The target was a CID domain-containing protein from Meloidogyne: MVSASEAAEEYRAVLSDLSRNDKTQINLLTILAEDYASYSSEIVGVIEETLYKCSVPLKIVMLYVIDSIVKNVQITGGYRELFAKKIVDMIVHVFKEVDIS

The starting antibody Fv, numbered sequentially along each chain, was: VH: DVQLQESGPSLVKPSQTLSLTCSVTGDSVSSDVWSWIRKFPGNRLEYMGYVHDSRYFYYNPSLKSRISITRDTSKNQYYLDLNSVTTEDTATYYCANALGYYWGQGTLVTVSA VL: DIVLTQSPATLSVTPGNSVSLSCRASQSIGNGLHWYQQKSHESPRLLIKAASTLMSGIPSRFSGSGSGTDFTLSINSVETEDFGMYFCQQRYVALKTFGGGTKLEIK

This is the structural model for those sequences.
Amino acid sequence: MVSASEAAEEYRAVLSDLSRNDKTQINLLTILAEDYASYSSEIVGVIEETLYKCSVPLKIVMLYVIDSIVKNVQITGGYRELFAKKIVDMIVHVFKEVDIS
Amino acid sequence: DVQLQESGPSLVKPSQTLSLTCSVTGDSVSSDVWSWIRKFPGNRLEYMGYVHDSRYFYYNPSLKSRISITRDTSKNQYYLDLNSVTTEDTATYYCANALGYYWGQGTLVTVSA
Amino acid sequence: DIVLTQSPATLSVTPGNSVSLSCRASQSIGNGLHWYQQKSHESPRLLIKAASTLMSGIPSRFSGSGSGTDFTLSINSVETEDFGMYFCQQRYVALKTFGGGTKLEIK
Repeated sequence: MVSASEAAEEYRAVLSDLSRNDKTQINLLTILAEDYASYSSEIVGVIEETLYKCSVPLKIVMLYVIDSIVKNVQITGGYRELFAKKIVDMIVHVFKEVDIS
Repeated sequence: DVQLQESGPSLVKPSQTLSLTCSVTGDSVSSDVWSWIRKFPGNRLEYMGYVHDSRYFYYNPSLKSRISITRDTSKNQYYLDLNSVTTEDTATYYCANALGYYWGQGTLVTVSA
Repeated sequence: DIVLTQSPATLSVTPGNSVSLSCRASQSIGNGLHWYQQKSHESPRLLIKAASTLMSGIPSRFSGSGSGTDFTLSINSVETEDFGMYFCQQRYVALKTFGGGTKLEIK
């Protein structure tokens, strides 16, 4: 059985390979989010951390990752609910970063 | 429209390797994550695994010593190799994208001496 | 492994009547359940994802409900093209597993 920290570390490693709007990598990240749906809090944490810390071009791609997960992984108490609490702050952050770049 | 088509032998002898091809049309094999599923006689379905690339894949633990799923972007195909088959591997084999939205028609493989 | 138990194994119905198919999970899977239809000599077709989300192109007479361990696929006013096998699949963990299926047949 995979632990929450092992799931988060695997997700972070796969996410670190995302460098552009890469459809198959976004689909892989979506499948992993589904595979680790029982650890959705931890996965959302990895995505949030990465979005704030990553380069400006990648921030927009991170929004595409979130969109893919929310559309394809509709698990009760999961990603849609968790991201809904955070998405406005995330979008505002991305817009501000794009404007000043 | 994404279309998937399985191909390969319909008869394989015990102890040999079962090798199947899934041809993808209407999208690039490099644009999704691809899986294999099989249906045994008696309608039992088994998820076999998926492939993204050589670094990122998943195999059903019951098969992990015998299974390999690979892809070839230049041919727009992905593959199943199942080693050391027995008659218990007789099934209809389906390719599908990993999210389960697109499926091939299936190909029956019989393992018999 | 997460075991999905579908019941009944066979369901005989006269077209026009409504039916419900059951899928029970051996542990809670939230709403991480898909429903597939498979007619004779065809590939599986995804009807419903995430317990209750109807896929595009699927008739509105199909609906899904449930969460946790108990799930239901309902077909309101069964049509002749609805006969065939129905499978549930859990996608809550990496090892996706399927139920044993329910055969829907004409009475």

All structures and binding effects described here were computed, not measured.

## Mutant 1

Light p.Arg91Ile with light p.Tyr92Ile was flagged for a large predicted loss of affinity. Light Arg91 had formed a salt bridge with target Glu34, and light Tyr92 had rested against target Ala37 and Ser38. The mutant could not be placed reliably on the target. Losing the charge pair was a plausible cause, although neither change was tested alone.

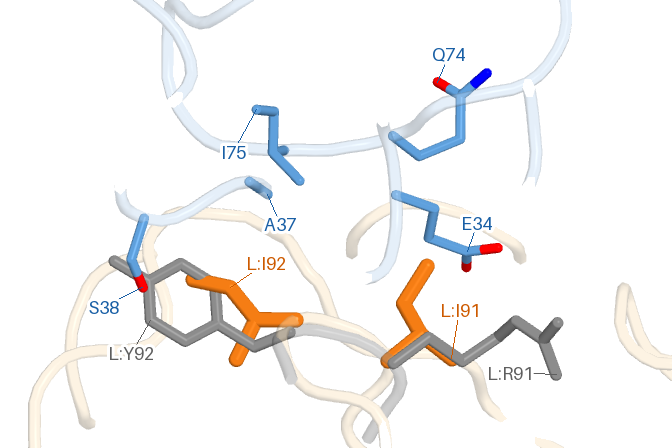
Light p.Arg91Ile and p.Tyr92Ile, with old side chains gray, new ones orange, and target residues, including Glu34, Ala37 and Ser38, blue. Here and below, any dashes link polar atoms that lie close in one sampled model; the description keeps to bonds found in a majority of the models.

## Mutant 2

With heavy p.Tyr50Asn and light p.Ala50Ser engineered in, the binder was predicted to be a much looser partner. Heavy Tyr50 had packed against target Ile31 and hydrogen-bonded to target Asp35, while light Ala50 had touched target Gln74. No dependable complex emerged. Asparagine was probably too short to do both of the tyrosine's jobs, though the serine may have contributed.

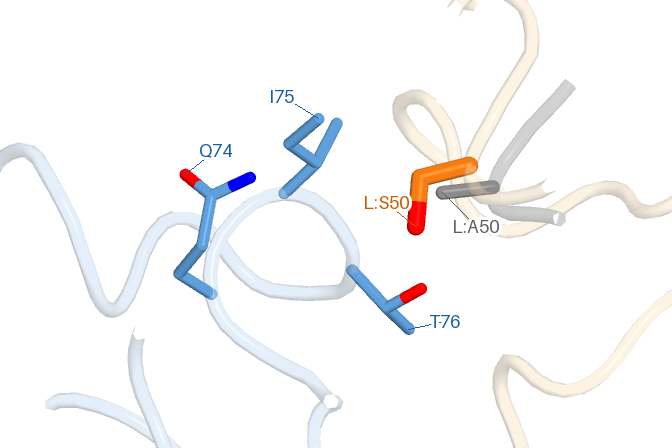
Light p.Ala50Ser beside target Gln74, Ile75 and Thr76.

## Mutant 3

Computation placed heavy p.Tyr56Leu with light p.Ala50Asn far below the working design. Heavy Tyr56 had covered target Val14, Asp17 and Leu28 and hydrogen-bonded to that aspartate. Leucine could not supply this bond, and asparagine may have crowded target Gln74, but the mutant's position was too uncertain to confirm either explanation.

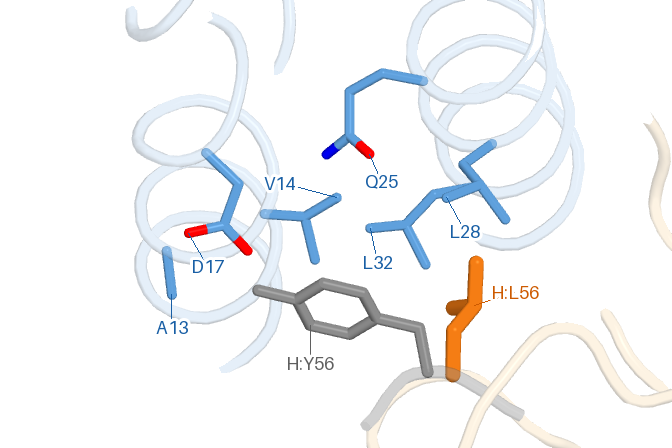
Heavy p.Tyr56Leu near target Val14, Asp17 and Leu28.

## Mutant 4

Heavy p.Ala98Pro with light p.Arg91Ile made for a much worse predicted binder. Heavy Ala98 had sat against target Ile31, and no trustworthy new contacts could be assigned. The salt bridge to target Glu34 was again removed, and proline may also have distorted the third heavy-chain loop.

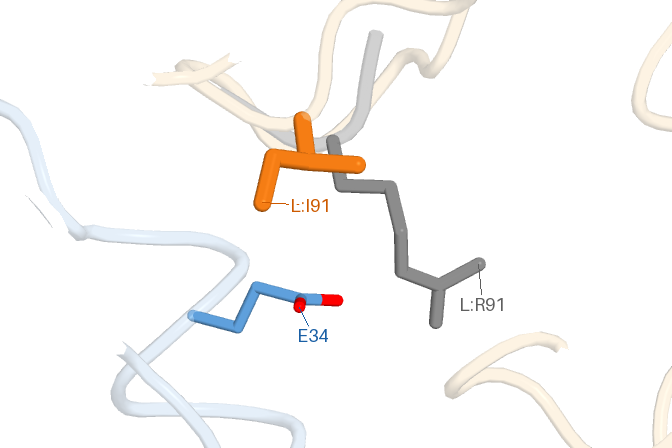
Light p.Arg91Ile opposite target Glu34.

## Mutant 5

Placed in the working design, heavy p.Tyr56Arg and heavy p.Tyr101Ile shifted predicted binding sharply for the worse. The changes removed a ring lying on target Val14 and Leu28 and a hydrogen-bond partner of target Asn72. Arginine might in principle have paired with target Asp17, but no reliable arrangement was found.

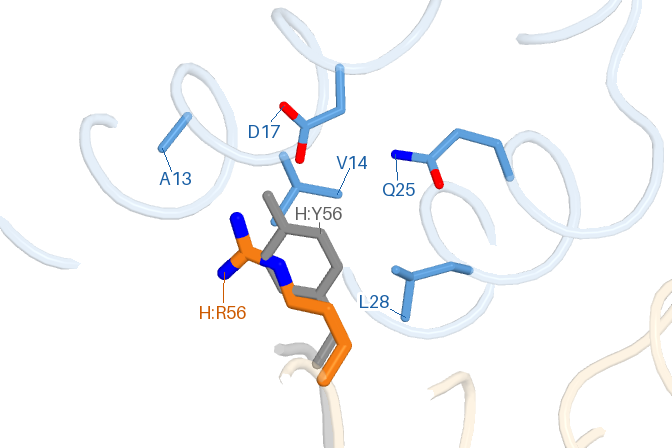
Heavy p.Tyr56Arg near target Val14, Asp17 and Leu28.

## Mutant 6

Heavy p.Tyr50Phe with light p.Ala94Pro was flagged for a steep fall in computed affinity. Both original residues had contacted target Asp35, and the mutant had no convincing fit. Phenylalanine kept the ring but lacked the hydrogen-bonding hydroxyl, while proline restricted the backbone, so either could have disturbed recognition of that aspartate.

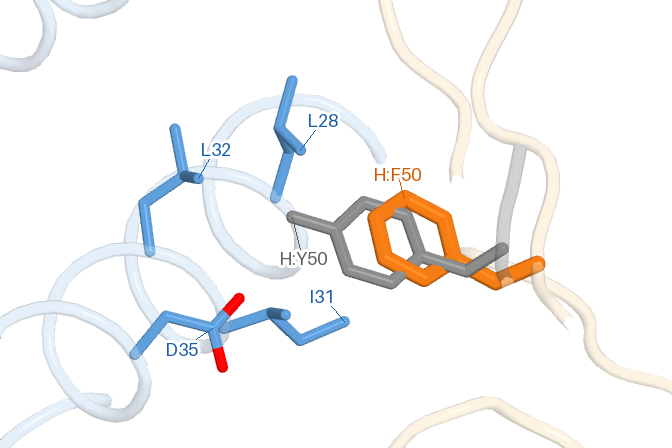
Heavy p.Tyr50Phe beside target Ile31 and Asp35.

## Mutant 7

Carrying light p.Gly32Lys alone, the binder was expected to hold the target far more loosely. The glycine had only grazed target Ile75, and the lysine's contacts could not be established. So small an original contact did not explain the result.

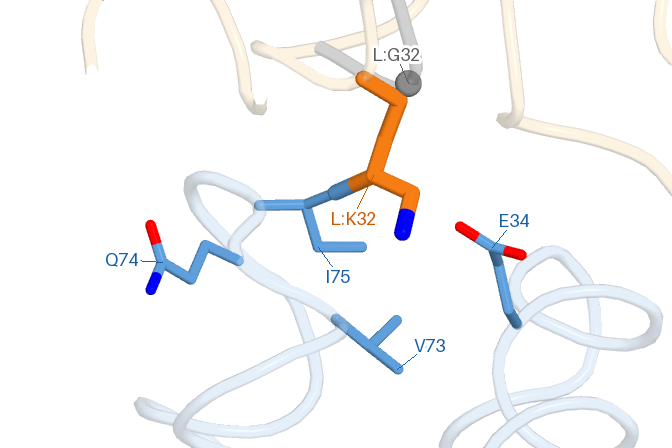
Light p.Gly32Lys near target Glu34, Gln74 and Ile75.

## Mutant 8

Heavy p.Tyr50His ranked far below the working design in the prediction. No credible complex was obtained. Although aromatic and able to hydrogen-bond, histidine is shorter than tyrosine, suggesting that this position needed the reach to cover target Ile31 while bonding to target Asp35.

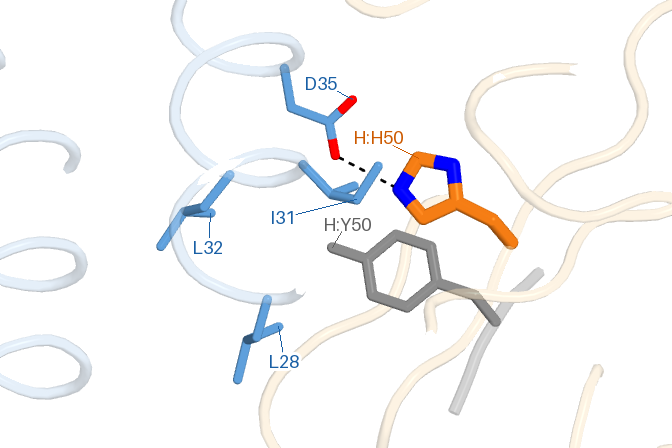
Heavy p.Tyr50His beside target Ile31 and Asp35.

## Mutant 9

Light p.Asn31Asp made for a better predicted binder. Aspartate preserved the packing against target Ile75 and Thr76 and the hydrogen bonds to that threonine, but gave up a bond to the backbone of target Gln74. A charged acceptor may have strengthened the remaining bonds. The change entered the working design.

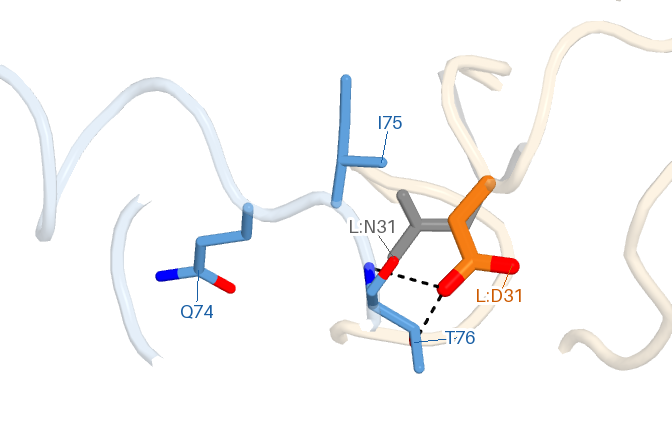
Light p.Asn31Asp against target Gln74, Ile75 and Thr76.

## Mutant 10

Added to the working design, heavy p.His52Tyr and light p.His34Arg shifted modelled binding favorably. Heavy Tyr52 lost the histidine's hydrogen bond to target Thr24 but packed against target Gln25 as well as Thr24 and Leu28. Light Arg34 brushed target Glu34, whereas the histidine had made no steady contact.

Elsewhere, heavy Ser31 stopped packing against target Lys23, and heavy Asp32 lost its backbone bond to target Thr24. Broader packing or added positive charge may have outweighed these losses. Both changes were kept.

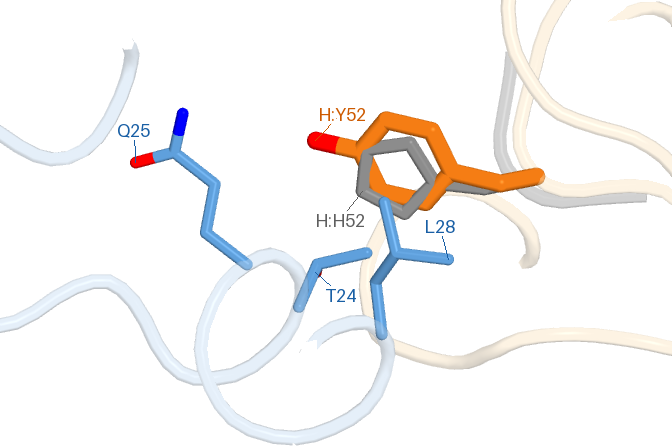
Heavy p.His52Tyr against target Thr24, Gln25 and Leu28.

## Mutant 11

Heavy p.Asp32Thr with heavy p.Tyr56Val was flagged for a predicted loss of affinity. Heavy Thr32 retained the hydrogen bond to target Asn27, but heavy Val56 reached only target Leu28, abandoning Val14 and Asp17. New backbone bonds from heavy Val33 to target Asn27 and from light Asp31 to target Thr76 apparently did not compensate.

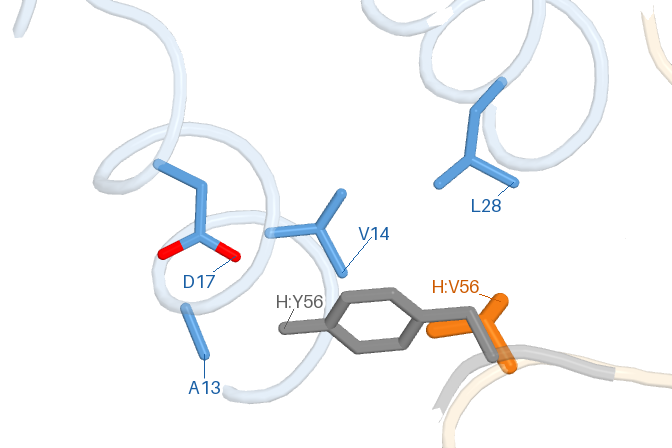
Heavy p.Tyr56Val near target Val14, Asp17 and Leu28.

## Mutant 12

With light p.Asp31Arg and light p.Lys96Tyr introduced, the binder became a far looser partner in the model. Light Asp31 had hydrogen-bonded to target Thr76, and light Lys96 had paired with target Asp35. The binding geometry was unresolved, but replacing a small acceptor with a bulky cation and removing a salt bridge could each have been costly.

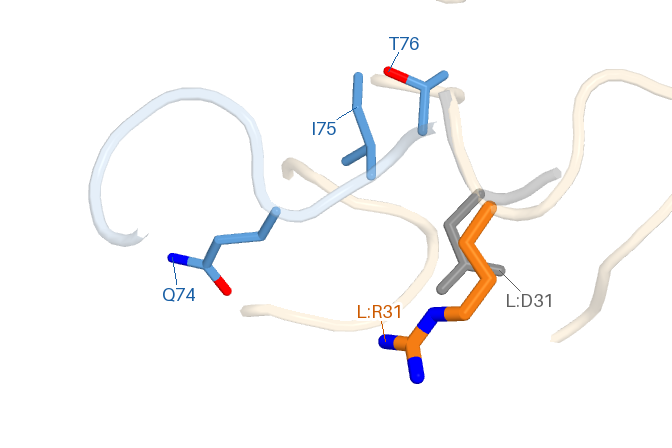
Light p.Asp31Arg beside target Gln74, Ile75 and Thr76.

## Mutant 13

The calculation put heavy p.Tyr56Ala with light p.Lys49Arg far beneath the working design. Light Arg49, in the framework, maintained the bond to the backbone of target Lys71. Heavy Ala56 kept target Leu28 but lost Val14 and Asp17, making it the likelier cause, although heavy Asp32 regained its backbone bond to target Thr24.

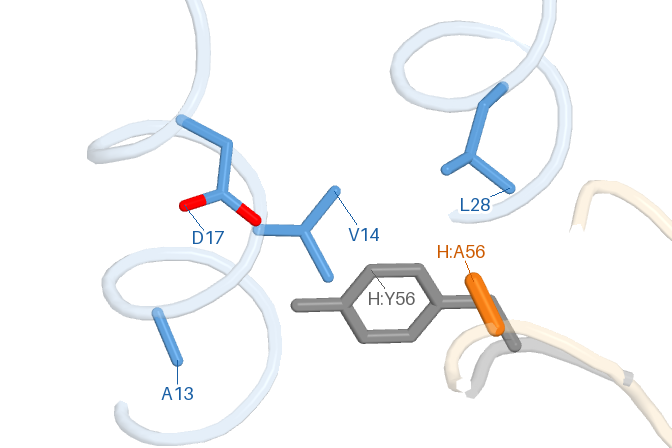
Heavy p.Tyr56Ala near target Val14, Asp17 and Leu28.

## Mutant 14

Heavy p.Arg55Tyr with heavy p.Tyr56Phe made for a much poorer computed binder. Heavy Tyr55 made no lasting contact where arginine had formed a salt bridge with target Asp17. Heavy Phe56 still covered target Val14 and Leu28 but could not hydrogen-bond to the aspartate. Packing alone seemed insufficient once that acid lost both partners.

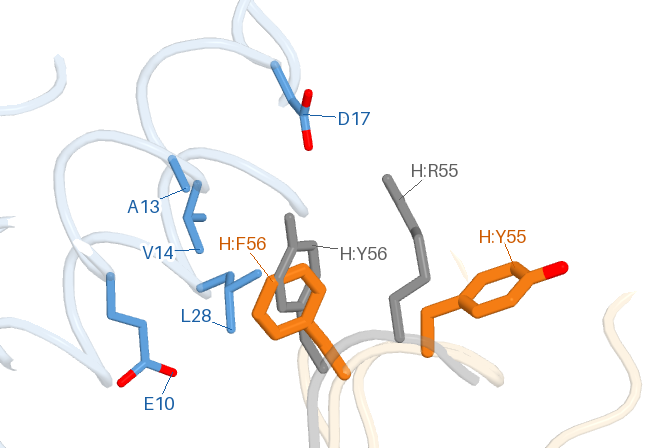
Heavy p.Arg55Tyr and p.Tyr56Phe around target Val14, Asp17 and Leu28.

## Mutant 15

In the working design, heavy p.Ser31Asp and light p.Gly32Arg moved predicted binding in a favorable direction. Both positions had barely met the target. Heavy Asp31 now packed against target Lys23 and bonded through its backbone to target Asn27. Light Arg32 lay against target Glu34 and Ile75, forming a salt bridge with the former and a hydrogen bond to the backbone of target Gln74.

Both changes were kept, and either may have helped. The contrast with lysine in mutant 7 could have reflected arginine's wider hydrogen-bonding reach or the other changes now present.

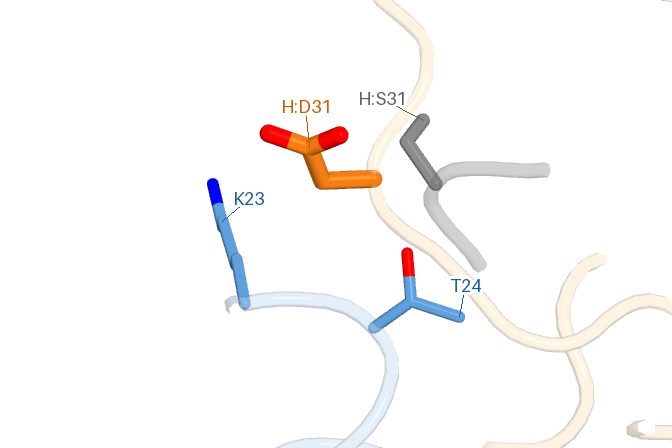
Heavy p.Ser31Asp beside target Lys23 and Thr24.

## Mutant 16

Heavy p.Asp32Tyr with heavy p.Arg55Lys was flagged for a predicted gain in affinity. Heavy Tyr32, like the aspartate, only skimmed target Thr24 and Asn27, and heavy Lys55 preserved the salt bridge to target Asp17. These contacts did not explain the gain.

A small repositioning may have helped: backbone bonds appeared from heavy Val33 to target Asn27 and from light Ala94 to target Asp35, while the one from heavy Asp31 to target Asn27 disappeared. Both changes were carried forward.

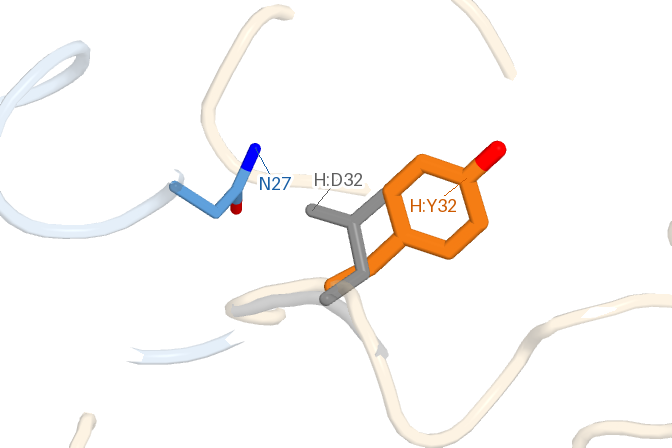
Heavy p.Asp32Tyr near target Asn27.

## Mutant 17

Once heavy p.Val33Ile and light p.Arg34Thr were built in, the binder was predicted to grip far less tightly. Heavy Val33 had nestled among target Asn27, Leu28 and Ile31, whereas light Arg34 had scarcely reached target Glu34. Isoleucine may have overfilled a snug site, but without a reliable complex this could not be separated from the loss of charge.

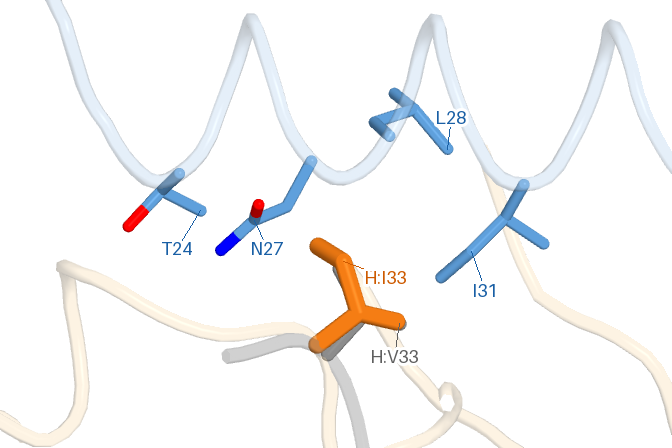
Heavy p.Val33Ile among target Asn27, Leu28 and Ile31.

## Mutant 18

Modelling placed light p.Asp31Leu far below the working design. Leucine merely leaned on target Thr76, losing the aspartate's hydrogen bonds there and its packing against target Ile75. Neighboring light Arg32 gained contact with target Ala37 but lost its hold on target Glu34 and Gln74. The aspartate therefore appeared to help position its neighbor.

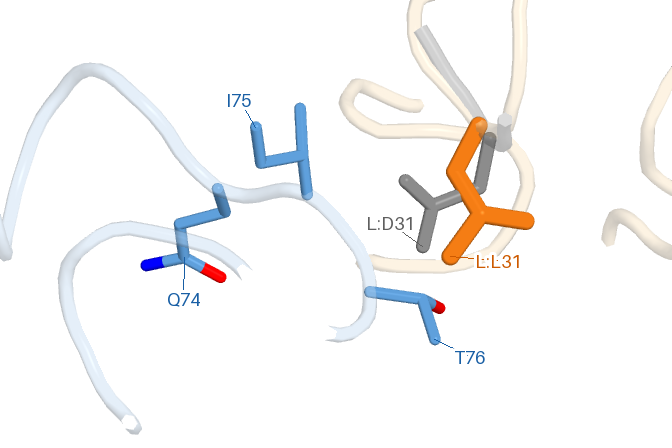
Light p.Asp31Leu beside target Gln74, Ile75 and Thr76.

## The resulting design

The best design was mutant 16, which had a confidently modelled interface and ranked far above the start. It carried heavy p.Ser31Asp, p.Asp32Tyr, p.His52Tyr and p.Arg55Lys, together with light p.Asn31Asp, p.Gly32Arg and p.His34Arg.

Its sequence was: VH: DVQLQESGPSLVKPSQTLSLTCSVTGDSVSDYVWSWIRKFPGNRLEYMGYVYDSKYFYYNPSLKSRISITRDTSKNQYYLDLNSVTTEDTATYYCANALGYYWGQGTLVTVSA VL: DIVLTQSPATLSVTPGNSVSLSCRASQSIGDRLRWYQQKSHESPRLLIKAASTLMSGIPSRFSGSGSGTDFTLSINSVETEDFGMYFCQQRYVALKTFGGGTKLEIK

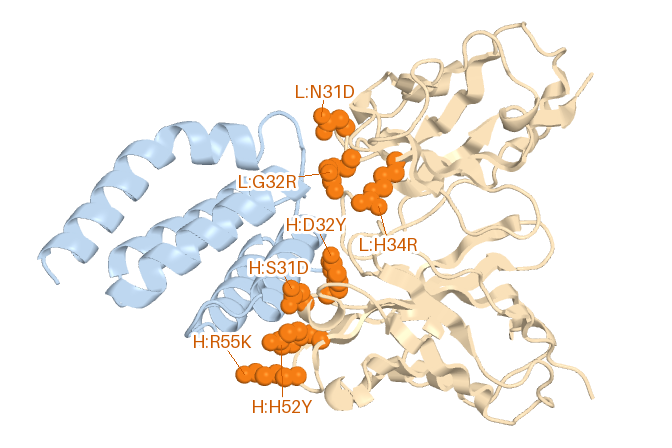
The final complex, with the target pale blue, the binder pale orange, and side chains differing from the start as orange spheres.

The predictions favored close packing over target Val14, Leu28 and Ile31, supplied by compact heavy Val33 and Ala98, hydrophobic heavy Leu99, and tyrosines at heavy 50, 52 and 56. Heavy Tyr50 and Tyr56 also offered hydroxyls to target Asp35 and Asp17, respectively. Every mutant replacing either fared worse, though only heavy 50 was tested alone.

Around this center, they favored positive partners for the target's acids: lysine or arginine at heavy 55 for target Asp17, light Arg32 and Arg91 for target Glu34, and light Lys96 for target Asp35. Aspartate suited light 31, as a small acceptor for target Thr76, and appeared to suit heavy 31, beside target Lys23.

They argued against leucine or arginine at light 31, leaving the target's acids unpaired, and assuming that lysine could stand in for arginine at light 32. On the weaker evidence of paired changes, they also disfavored extra bulk at heavy 33 and proline at heavy 98 or light 94.